# Designing a minibinder for a DUF305 protein

The target is a DUF305 domain-containing protein from Pseudomonas sp.

Target sequence: MTGHSMPAGGMNHGGDMKAMMKGMNDKMAGMTMTGNHDVDFAQMMRIHHQGAIDMAEMELKNGKDASMRKMAQEVIKAQKKEIATIDRFLAKNGVSTKGS

Starting binder sequence: SRLERLERELRLAHEAMRLFAAGRRREAVRLIRDVIRETRSIYVRRAAEMVLRKARKYPEDSTIGKILIASYLGFIETLLQIEIARVRRQ

Co-folded model of the target and the binder:
């Protein structure tokens, strides 16, 4: 499916998804590295998990299939718990994650 | 060169994603082991190791396992693209 030109199907809603992926990539590329490998990896993982939440929320807004919507909800819940764990780790290492 | 190695790793990550999307998880994991062996980036190595960890934890028919493995495969690709961009700036 790679190299597939713009057909009316599946990937036609990919513009919003591409923008979300680009935003996630830009955040990681612009991240300030501390030099602590565990902290730096955790921060990159946090950005990545938030990207997964954003994509799942897009499914809830645009998707109509009940089972896929339920899965999107489960992904959001699980990823938010992972982010909370990451945030506790970062806080123990003196790193704020509240976006300011 | 460093750029050539990073571009080769990116090709391996792309192929691993294609294999995984086609349901060929064992083959995708084999390519990710190659990335672990070749990469000199600690972050790429750690992301690749997360793929292996999720593959060990979740059976092939696990929906959550599929989501997490695909997520870390994409993470490997993103990390490599960032590293390549940095090398090209220098």
């Amino acid at each position: 499916m790679t190299g597939h030109s713009m057909p009316a199907g599946g990937m036609n809603h990919g513009g919003d998804m591409k923008a979300m992926m680009k935003g996630m990539n830009d955040k990681m590329a612009g991240m300030t590295m501390t030099g602590n490998h565990d902290v730096d990896f955790a921060q990159m993982m946090r950005i990545h998990h938030q990207g997964a939440i954003d994509m799942a929320e897009m499914e809830l807004k645009n998707g109509k299939d009940a089972s896929m919507r339920k899965m999107a909800q489960e992904v959001i819940k699980a990823q938010k718990k992972e982010i909370a764990t990451i945030d506790r780790f970062l806080a123990k290492n003196g790193v704020s994650t509240k976006g300011s | 060169s460093r750029l050539e190695r990073l571009e080769r790793e990116l090709r391996l990550a792309h192929e691993a994603m294609r294999l995984f999307a086609a349901g060929r998880r064992r083959e995708a994991v084999r390519l990710i082991r190659d990335v672990i062996r070749e990469t000199r980036s600690i972050y790429v190595r750690r992301a690749a190791e997360m793929v292996l960890r999720k593959a060990r934890k979740y059976p092939e028919d696990s929906t959550i396992g599929k989501i997490l493995i695909a997520s870390y495969l994409g993470f490997i690709e993103t990390l490599l693209q960032i590293e390549i961009a940095r090398v090209r700036r220098q």

Nothing here was tested in the laboratory: the structures and all changes in binding are a model's predictions.

## The binder's fourth helix

Problem: What does Thr78Leu, in the starting binder's fourth helix, do to binding?

Solution: Predicted binding is reduced. Thr78 rests against the target's Asn25 and Met28. Leucine keeps both and reaches target Met24, but binder Ile82 loses touch with target Ala29. The larger side chain may hold this end of the helix away from the target. The starting design remains the running best.

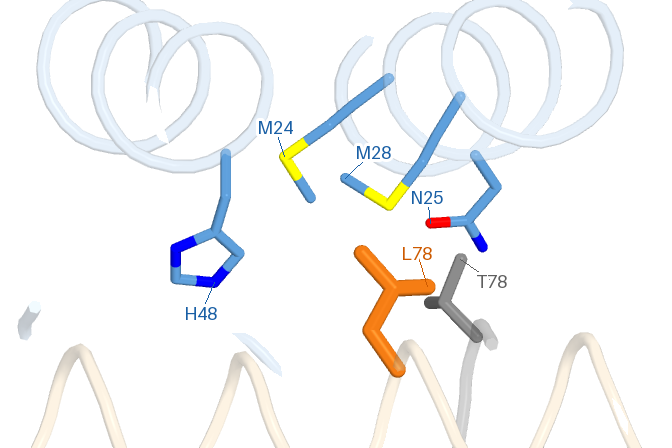
Thr78Leu near target Met24, Asn25 and Met28, with the old side chain in gray, the new one in orange and target residues in blue. Only one of the repeated predictions is pictured each time, with dashes for its possible hydrogen bonds; a bond that most other predictions lack is treated as absent in the text.

Problem: How does the binder fare with Tyr72His/Arg86Phe?

Solution: It is predicted to bind far more weakly, and no reliable complex emerges. Originally, Tyr72 lies against target His49 and Arg86 hydrogen-bonds to the backbone of target Ala29. Phenylalanine cannot donate that bond, and histidine offers a smaller ring, but the two effects cannot be separated here.

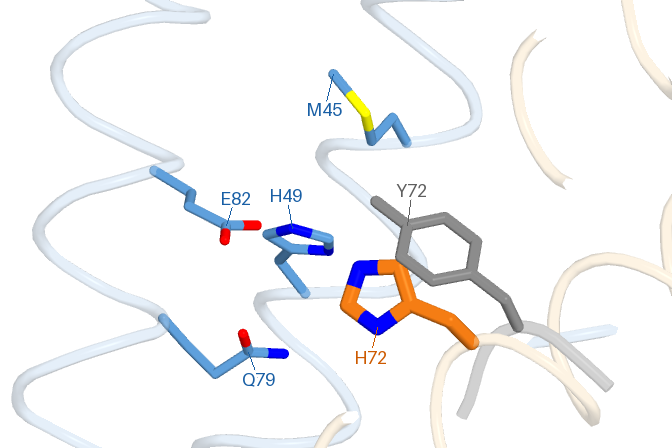
Tyr72His with target Met45, His49, Gln79 and Glu82.

Problem: What follows from Tyr72Phe/Thr78Tyr?

Solution: Predicted binding is greatly reduced, again without a trustworthy placement of the binder. Position 72, beside target His49, loses its hydroxyl, while position 78 gains a large ring beside target Asn25 and Met28. Crowding at 78 would fit the leucine result, though either substitution could be responsible.

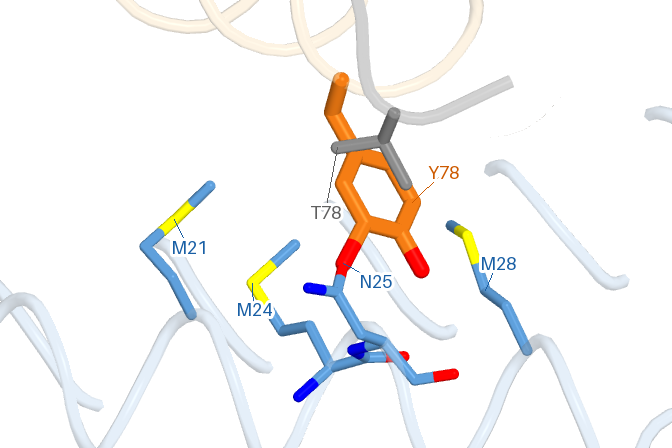
Thr78Tyr with target Met21, Met24, Asn25 and Met28.

Problem: How does Phe75Asp, midway along the same helix, affect binding?

Solution: It is predicted to weaken binding severely, leaving the binder's position uncertain. Phe75 nestles among the target's Met28, Phe41, Met44, Met45 and His48. Aspartate would probably leave this largely hydrophobic pocket underfilled and put a charge where it is poorly solvated.

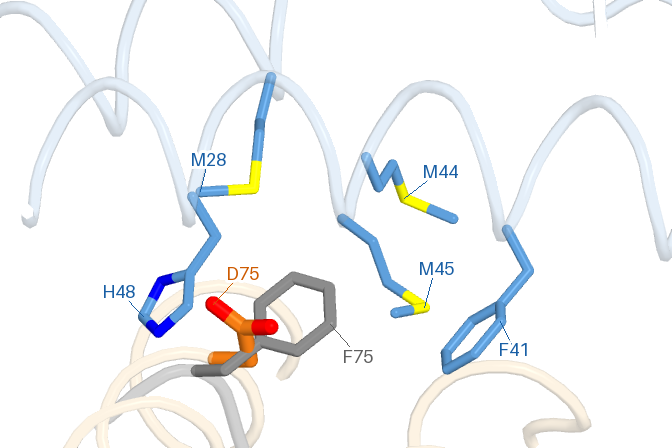
Phe75Asp, with the variant overlaid on the earlier design's pose, among target Met28, Phe41, Met44, Met45 and His48.

## The binder's third and second helices

Problem: What happens with Ala47Trp in the third helix?

Solution: The variant is predicted to bind much worse, and no dependable arrangement of the two proteins is found. Ala47 only grazes target Phe41. So slight a contact need not mean spare room: the space may fit a methyl group and little more.

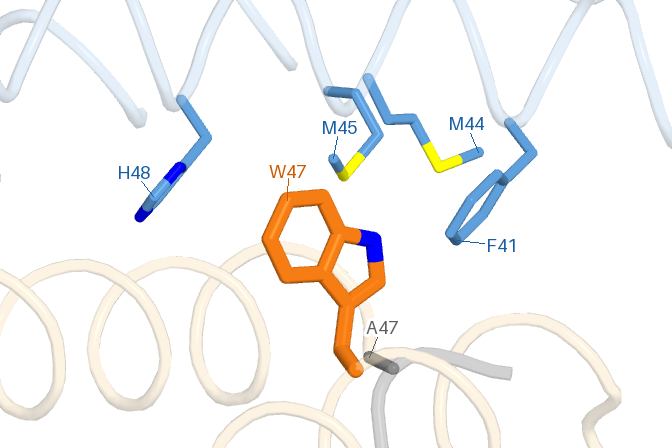
Ala47Trp with target Phe41, Met44, Met45 and His48.

Problem: What is the effect of Ile32Leu in the second helix?

Solution: Predicted binding is essentially unchanged. Neither residue makes lasting contact with the target, and the two are alike in size and hydrophobicity. Binder Ile67 loses its contact with target Met71, at no evident cost. The starting design is still the running best.

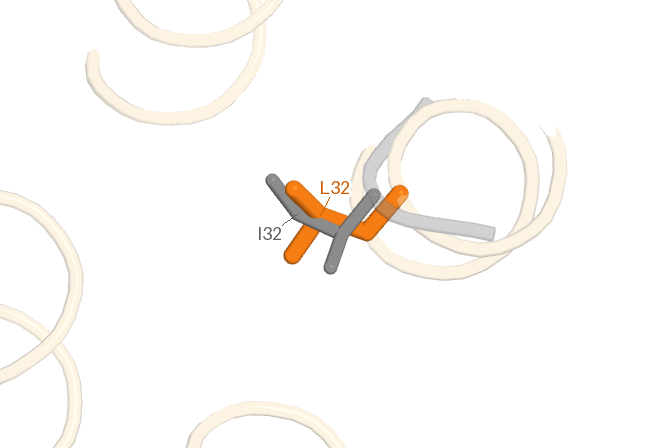
Ile32Leu, with the old binder overlaid on the new pose and no target residue near enough to draw.

## Beside the target's His48 and Asn25

Problem: What does Gly74Ser in the fourth helix do?

Solution: Predicted binding is improved. Glycine has no consistent contact with the target, whereas the serine hydroxyl hydrogen-bonds to target His48. A small polar group seems well matched to this histidine, and replacing glycine may also steady the helix. This variant becomes the running best.

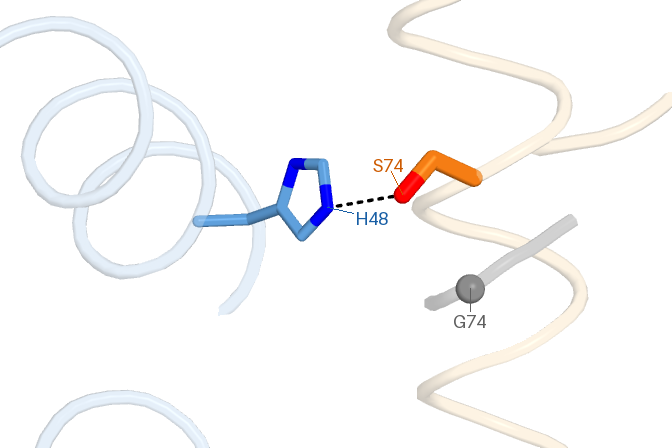
Gly74Ser beside target His48.

Problem: At the same position, how does Ser74Tyr compare?

Solution: It is predicted to bind more weakly. Tyrosine gives up the bond to target His48 and instead meets Met1, His4 and Ser5 at the target's N-terminus. Binder Ser71 gains a backbone hydrogen bond with His48, while binder Ile64 loses target Ala78. Contact with a probably mobile chain end seems a poor trade, and Ser74 stays.

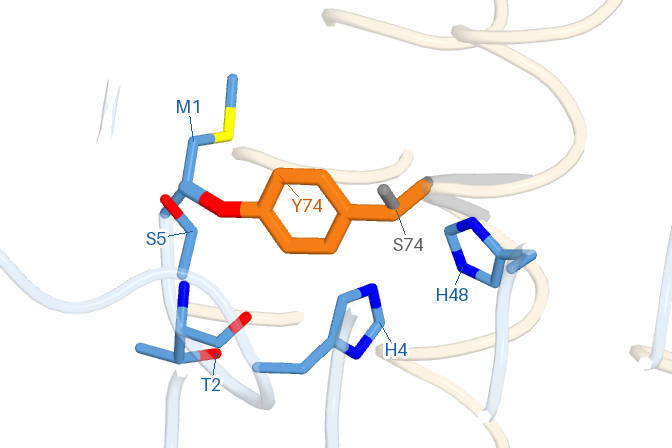
Ser74Tyr with target Met1, His4, Ser5 and His48.

Problem: What comes of Thr78Ser, one helical turn along?

Solution: This substitution is predicted to strengthen binding. In the running best, Thr78 touches target Met28. Serine keeps that contact and adds a hydrogen bond to target Asn25, while binder Leu79 now reaches Met28 too. Shedding a methyl group may let the helix settle closer, consistent with leucine's opposite effect. Ser78 joins Ser74 in the running best.

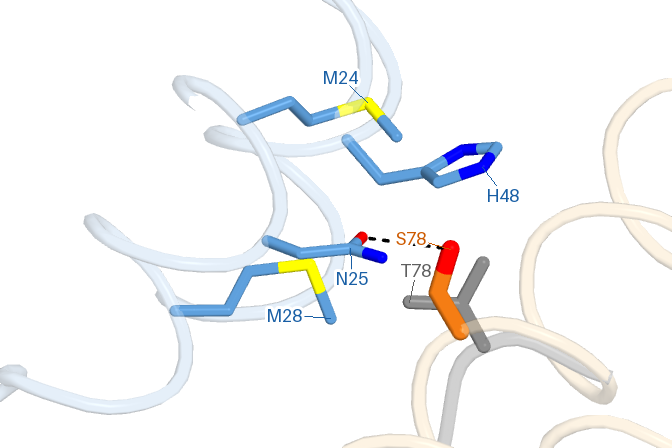
Thr78Ser with target Met24, Asn25 and Met28.

## Around the target's Phe41 and Met28

Problem: How does Arg46His in the third helix change binding?

Solution: The binder is predicted to bind worse. Arg46 lies along target Phe41 and forms a salt bridge with target Asp38. Histidine preserves only the Phe41 contact. Being shorter and mostly neutral, it is probably a poor partner for the aspartate.

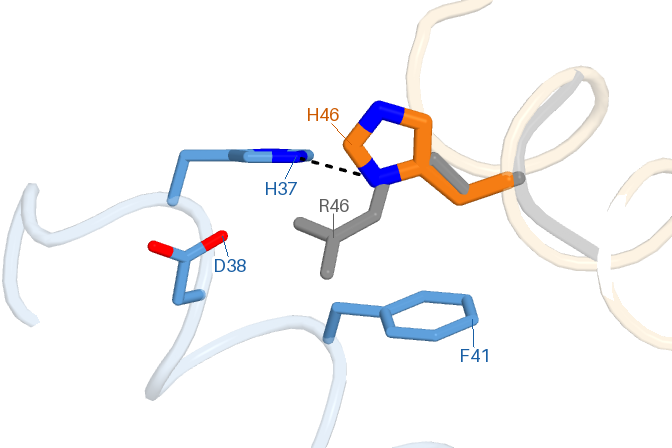
Arg46His with target His37, Asp38 and Phe41.

Problem: What does Leu79Glu in the fourth helix bring?

Solution: It is predicted to weaken binding. Leucine touches target Met28, and glutamate touches both Met28 and Met44. Elsewhere, binder Arg46 gains contact with target His37, and binder Tyr72 loses a hydrogen bond to target His49. Methionines offer a carboxylate no charge partner, so burying it probably costs more than the added contact returns.

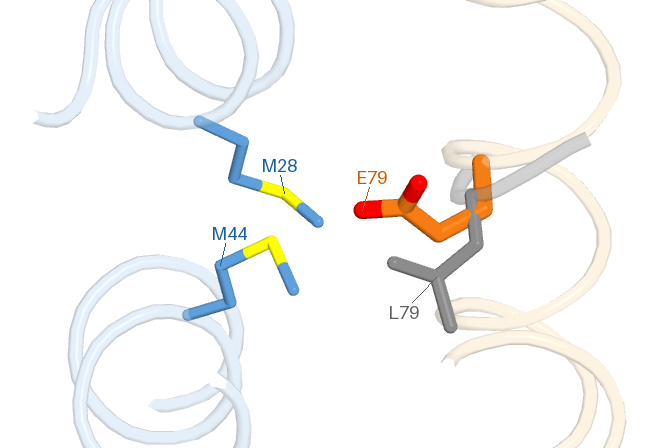
Leu79Glu beside target Met28 and Met44.

Problem: How does the binder respond to Tyr43Leu in the third helix?

Solution: Predicted binding is reduced. Tyr43 spreads across the target's Met33, Asp40, Phe41 and Met44, whereas leucine reaches only Phe41 and Met44. Binder Ile67 also loses target Met71. Hydrophobicity alone appears insufficient at a site that the longer, flatter tyrosine can span.

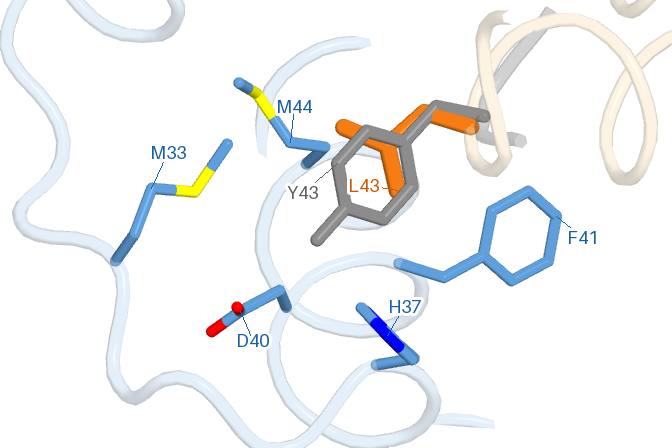
Tyr43Leu with target Met33, Asp40, Phe41 and Met44.

Problem: What results from Ile82Ser, farther along the fourth helix?

Solution: The variant is predicted to bind far more weakly. Ile82 covers target Met28 and Ala29, while serine merely brushes Ala29. Unlike position 78 a turn away, this site seems to need nonpolar bulk. The running best still carries just Gly74Ser/Thr78Ser.

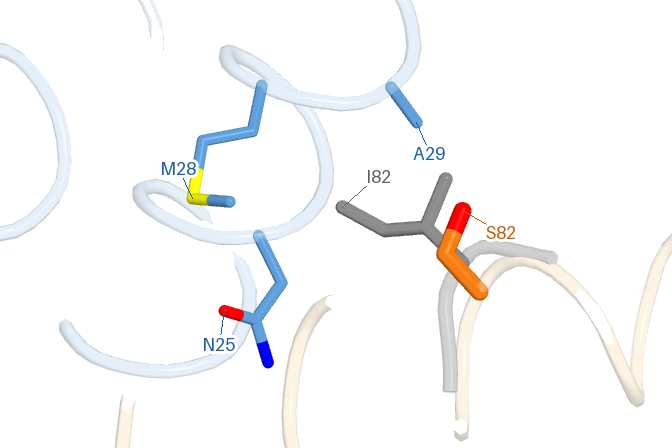
Ile82Ser with target Asn25, Met28 and Ala29.

## Around the target's Met45, His49 and Gln79

Problem: What does Ser71Leu in the fourth helix do to binding?

Solution: Predicted binding is sharply reduced. In the running best, Ser71 hydrogen-bonds to target Gln79. Leucine touches Gln79 and target Ala52 but cannot make that bond. Binder Ile67 loses target Glu74 and binder Leu68 loses target Glu82, suggesting that the added bulk pries this stretch of helix away.

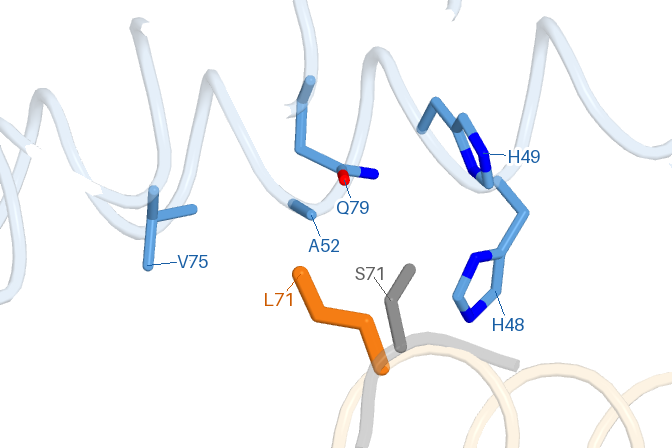
Ser71Leu with target His49, Ala52, Val75 and Gln79.

Problem: How does Ala47Val in the third helix fare?

Solution: It is predicted to bind much worse. Both residues touch target Phe41, but with valine the binder shifts. Its Met50 gains target Met45, while its Tyr43 loses target Asp40, its Leu68 loses target Glu82, and its Lys54 loses a salt bridge to that glutamate. Together with the tryptophan result, this suggests a tight fit around alanine.

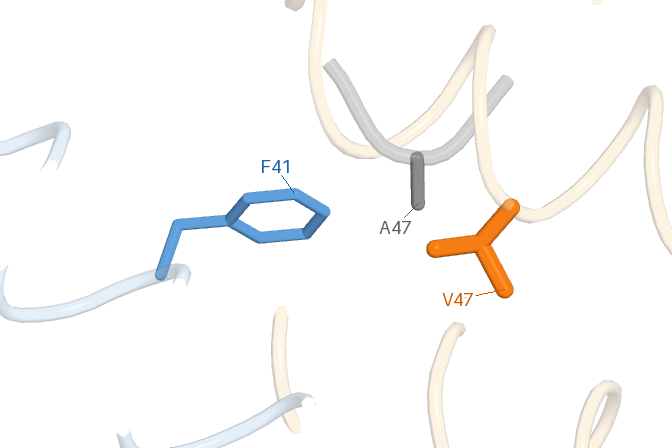
Ala47Val beside target Phe41.

Problem: What is the effect of Tyr72His on its own?

Solution: This substitution is predicted to weaken binding. Tyr72 now sits against target Met45 and His49 and hydrogen-bonds to His49 and target Glu82. Histidine retains only a contact with His49, although binder Met50 picks up Met45. The smaller ring apparently cannot span both polar partners, and tyrosine is kept.

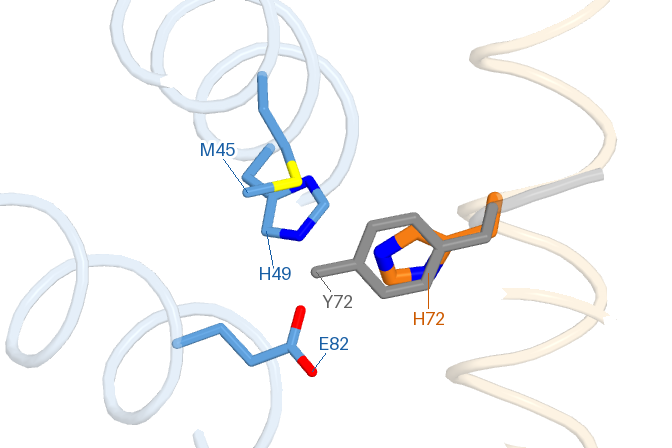
Tyr72His with target Met45, His49 and Glu82.

## Charged and aromatic sites across the interface

Problem: What happens with Arg46Lys/Ile64Glu, in the third and fourth helices respectively?

Solution: The variant is predicted to bind more tightly. Lys46 preserves arginine's salt bridge to target Asp38 and its contact with target Phe41. Position 64 trades a contact with target Ala78 for a salt bridge to target Lys81. The new charge pair is a plausible cause, but neither substitution is tried alone. Both enter the running best.

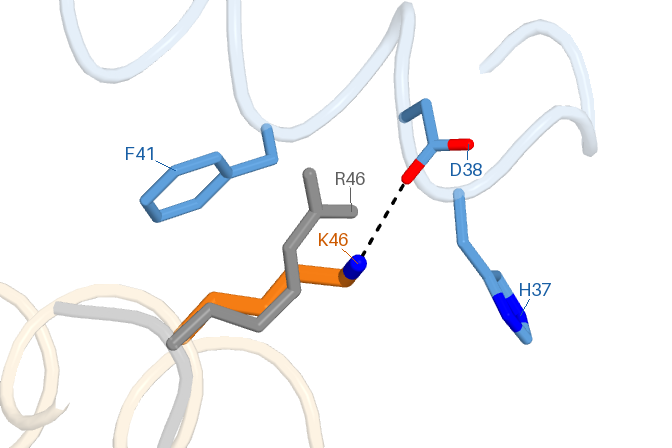
Arg46Lys with target His37, Asp38 and Phe41.

Problem: How does Tyr43Glu/Tyr72Trp compare with the running best?

Solution: Predicted binding is greatly reduced. Tyr43 covers target Met33, His37, Asp40, Phe41 and Met44; glutamate keeps only Phe41 and may be repelled by Asp40. Trp72 still touches target Met45 and His49, hydrogen-bonds to target Glu82 and adds Phe41, but loses the hydrogen bond to His49 and the close packing against Glu82. Either substitution, or both, may account for the drop.

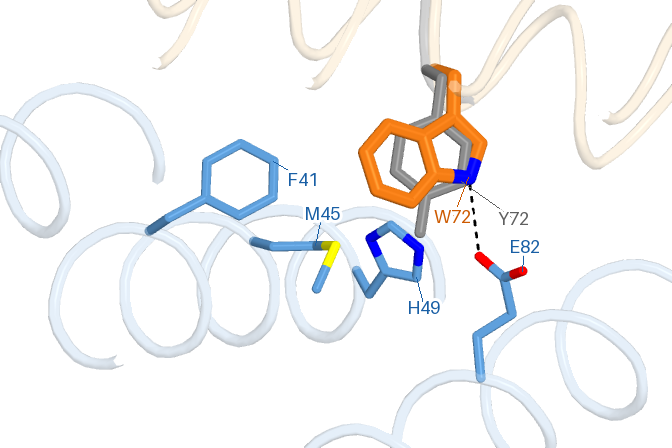
Tyr72Trp with target Phe41, Met45, His49 and Glu82.

Problem: What does Phe75His/Glu77Met in the fourth helix do?

Solution: It is predicted to bind far worse. His75 keeps target Met44, Met45 and His48 but loses Met28, Phe41 and the backbone hydrogen bond with His48. Binder Ser71 gains a hydrogen bond to target His49. Neither residue at 77 steadily touches the target, so the smaller, more polar ring at 75 is the likelier cause. That fits the aspartate result, although an effect of Met77 cannot be excluded.

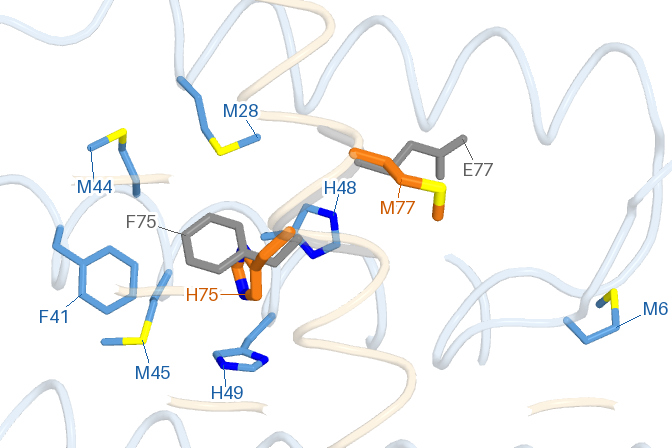
Phe75His/Glu77Met with target Met28, Phe41, Met44, Met45 and His48.

## The assembled interface

The best design overall carries Arg46Lys/Ile64Glu/Gly74Ser/Thr78Ser. It is predicted to bind far more tightly than the starting binder, and its interface is modelled with confidence.

Final binder sequence: SRLERLERELRLAHEAMRLFAAGRRREAVRLIRDVIRETRSIYVRKAAEMVLRKARKYPEDSTEGKILIASYLSFIESLLQIEIARVRRQ

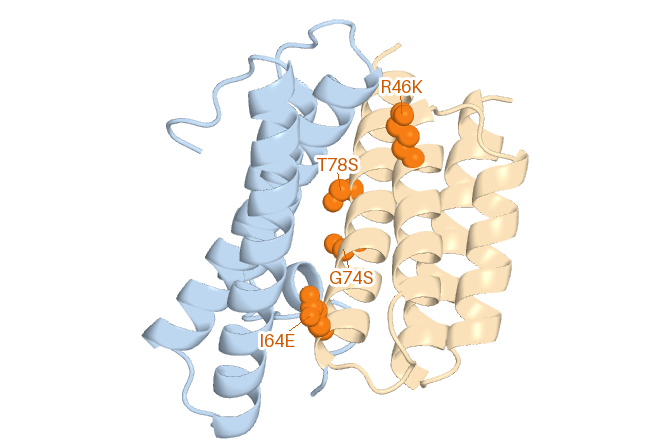
The whole final complex, with the target in pale blue, the binder in pale orange and the side chains that differ from the start as orange spheres.

## What this target wants from a binder

The predictions favor a hydrophobic center built from the binder's third and fourth helices. Phe75 fills the pocket formed by target Met28, Phe41, Met44, Met45 and His48, while Leu79 and Ile82 provide nonpolar cover around Met28. Tyrosine is preferred at binder position 43, where it spans a broad patch, and at 72, where it hydrogen-bonds to target His49 and Glu82.

Close to this center, they favor small side chains: alanine at binder position 47 against target Phe41, and serines at 71, 74 and 78 that hydrogen-bond to target Gln79, His48 and Asn25, respectively. At the edges, they favor complementary charges, with lysine or arginine at binder position 46 facing target Asp38. Binder Glu64 facing target Lys81 also looks useful, though its support comes only from a paired substitution.

The predictions argue against extra bulk at binder positions 47, 71, 74 and 78, acidic residues at 75 and 79, smaller side chains at 43, 72 and 82, and loss of the positive charge at 46. Touching more of the target does not by itself improve predicted binding: the side chain's size and chemistry must also suit the site.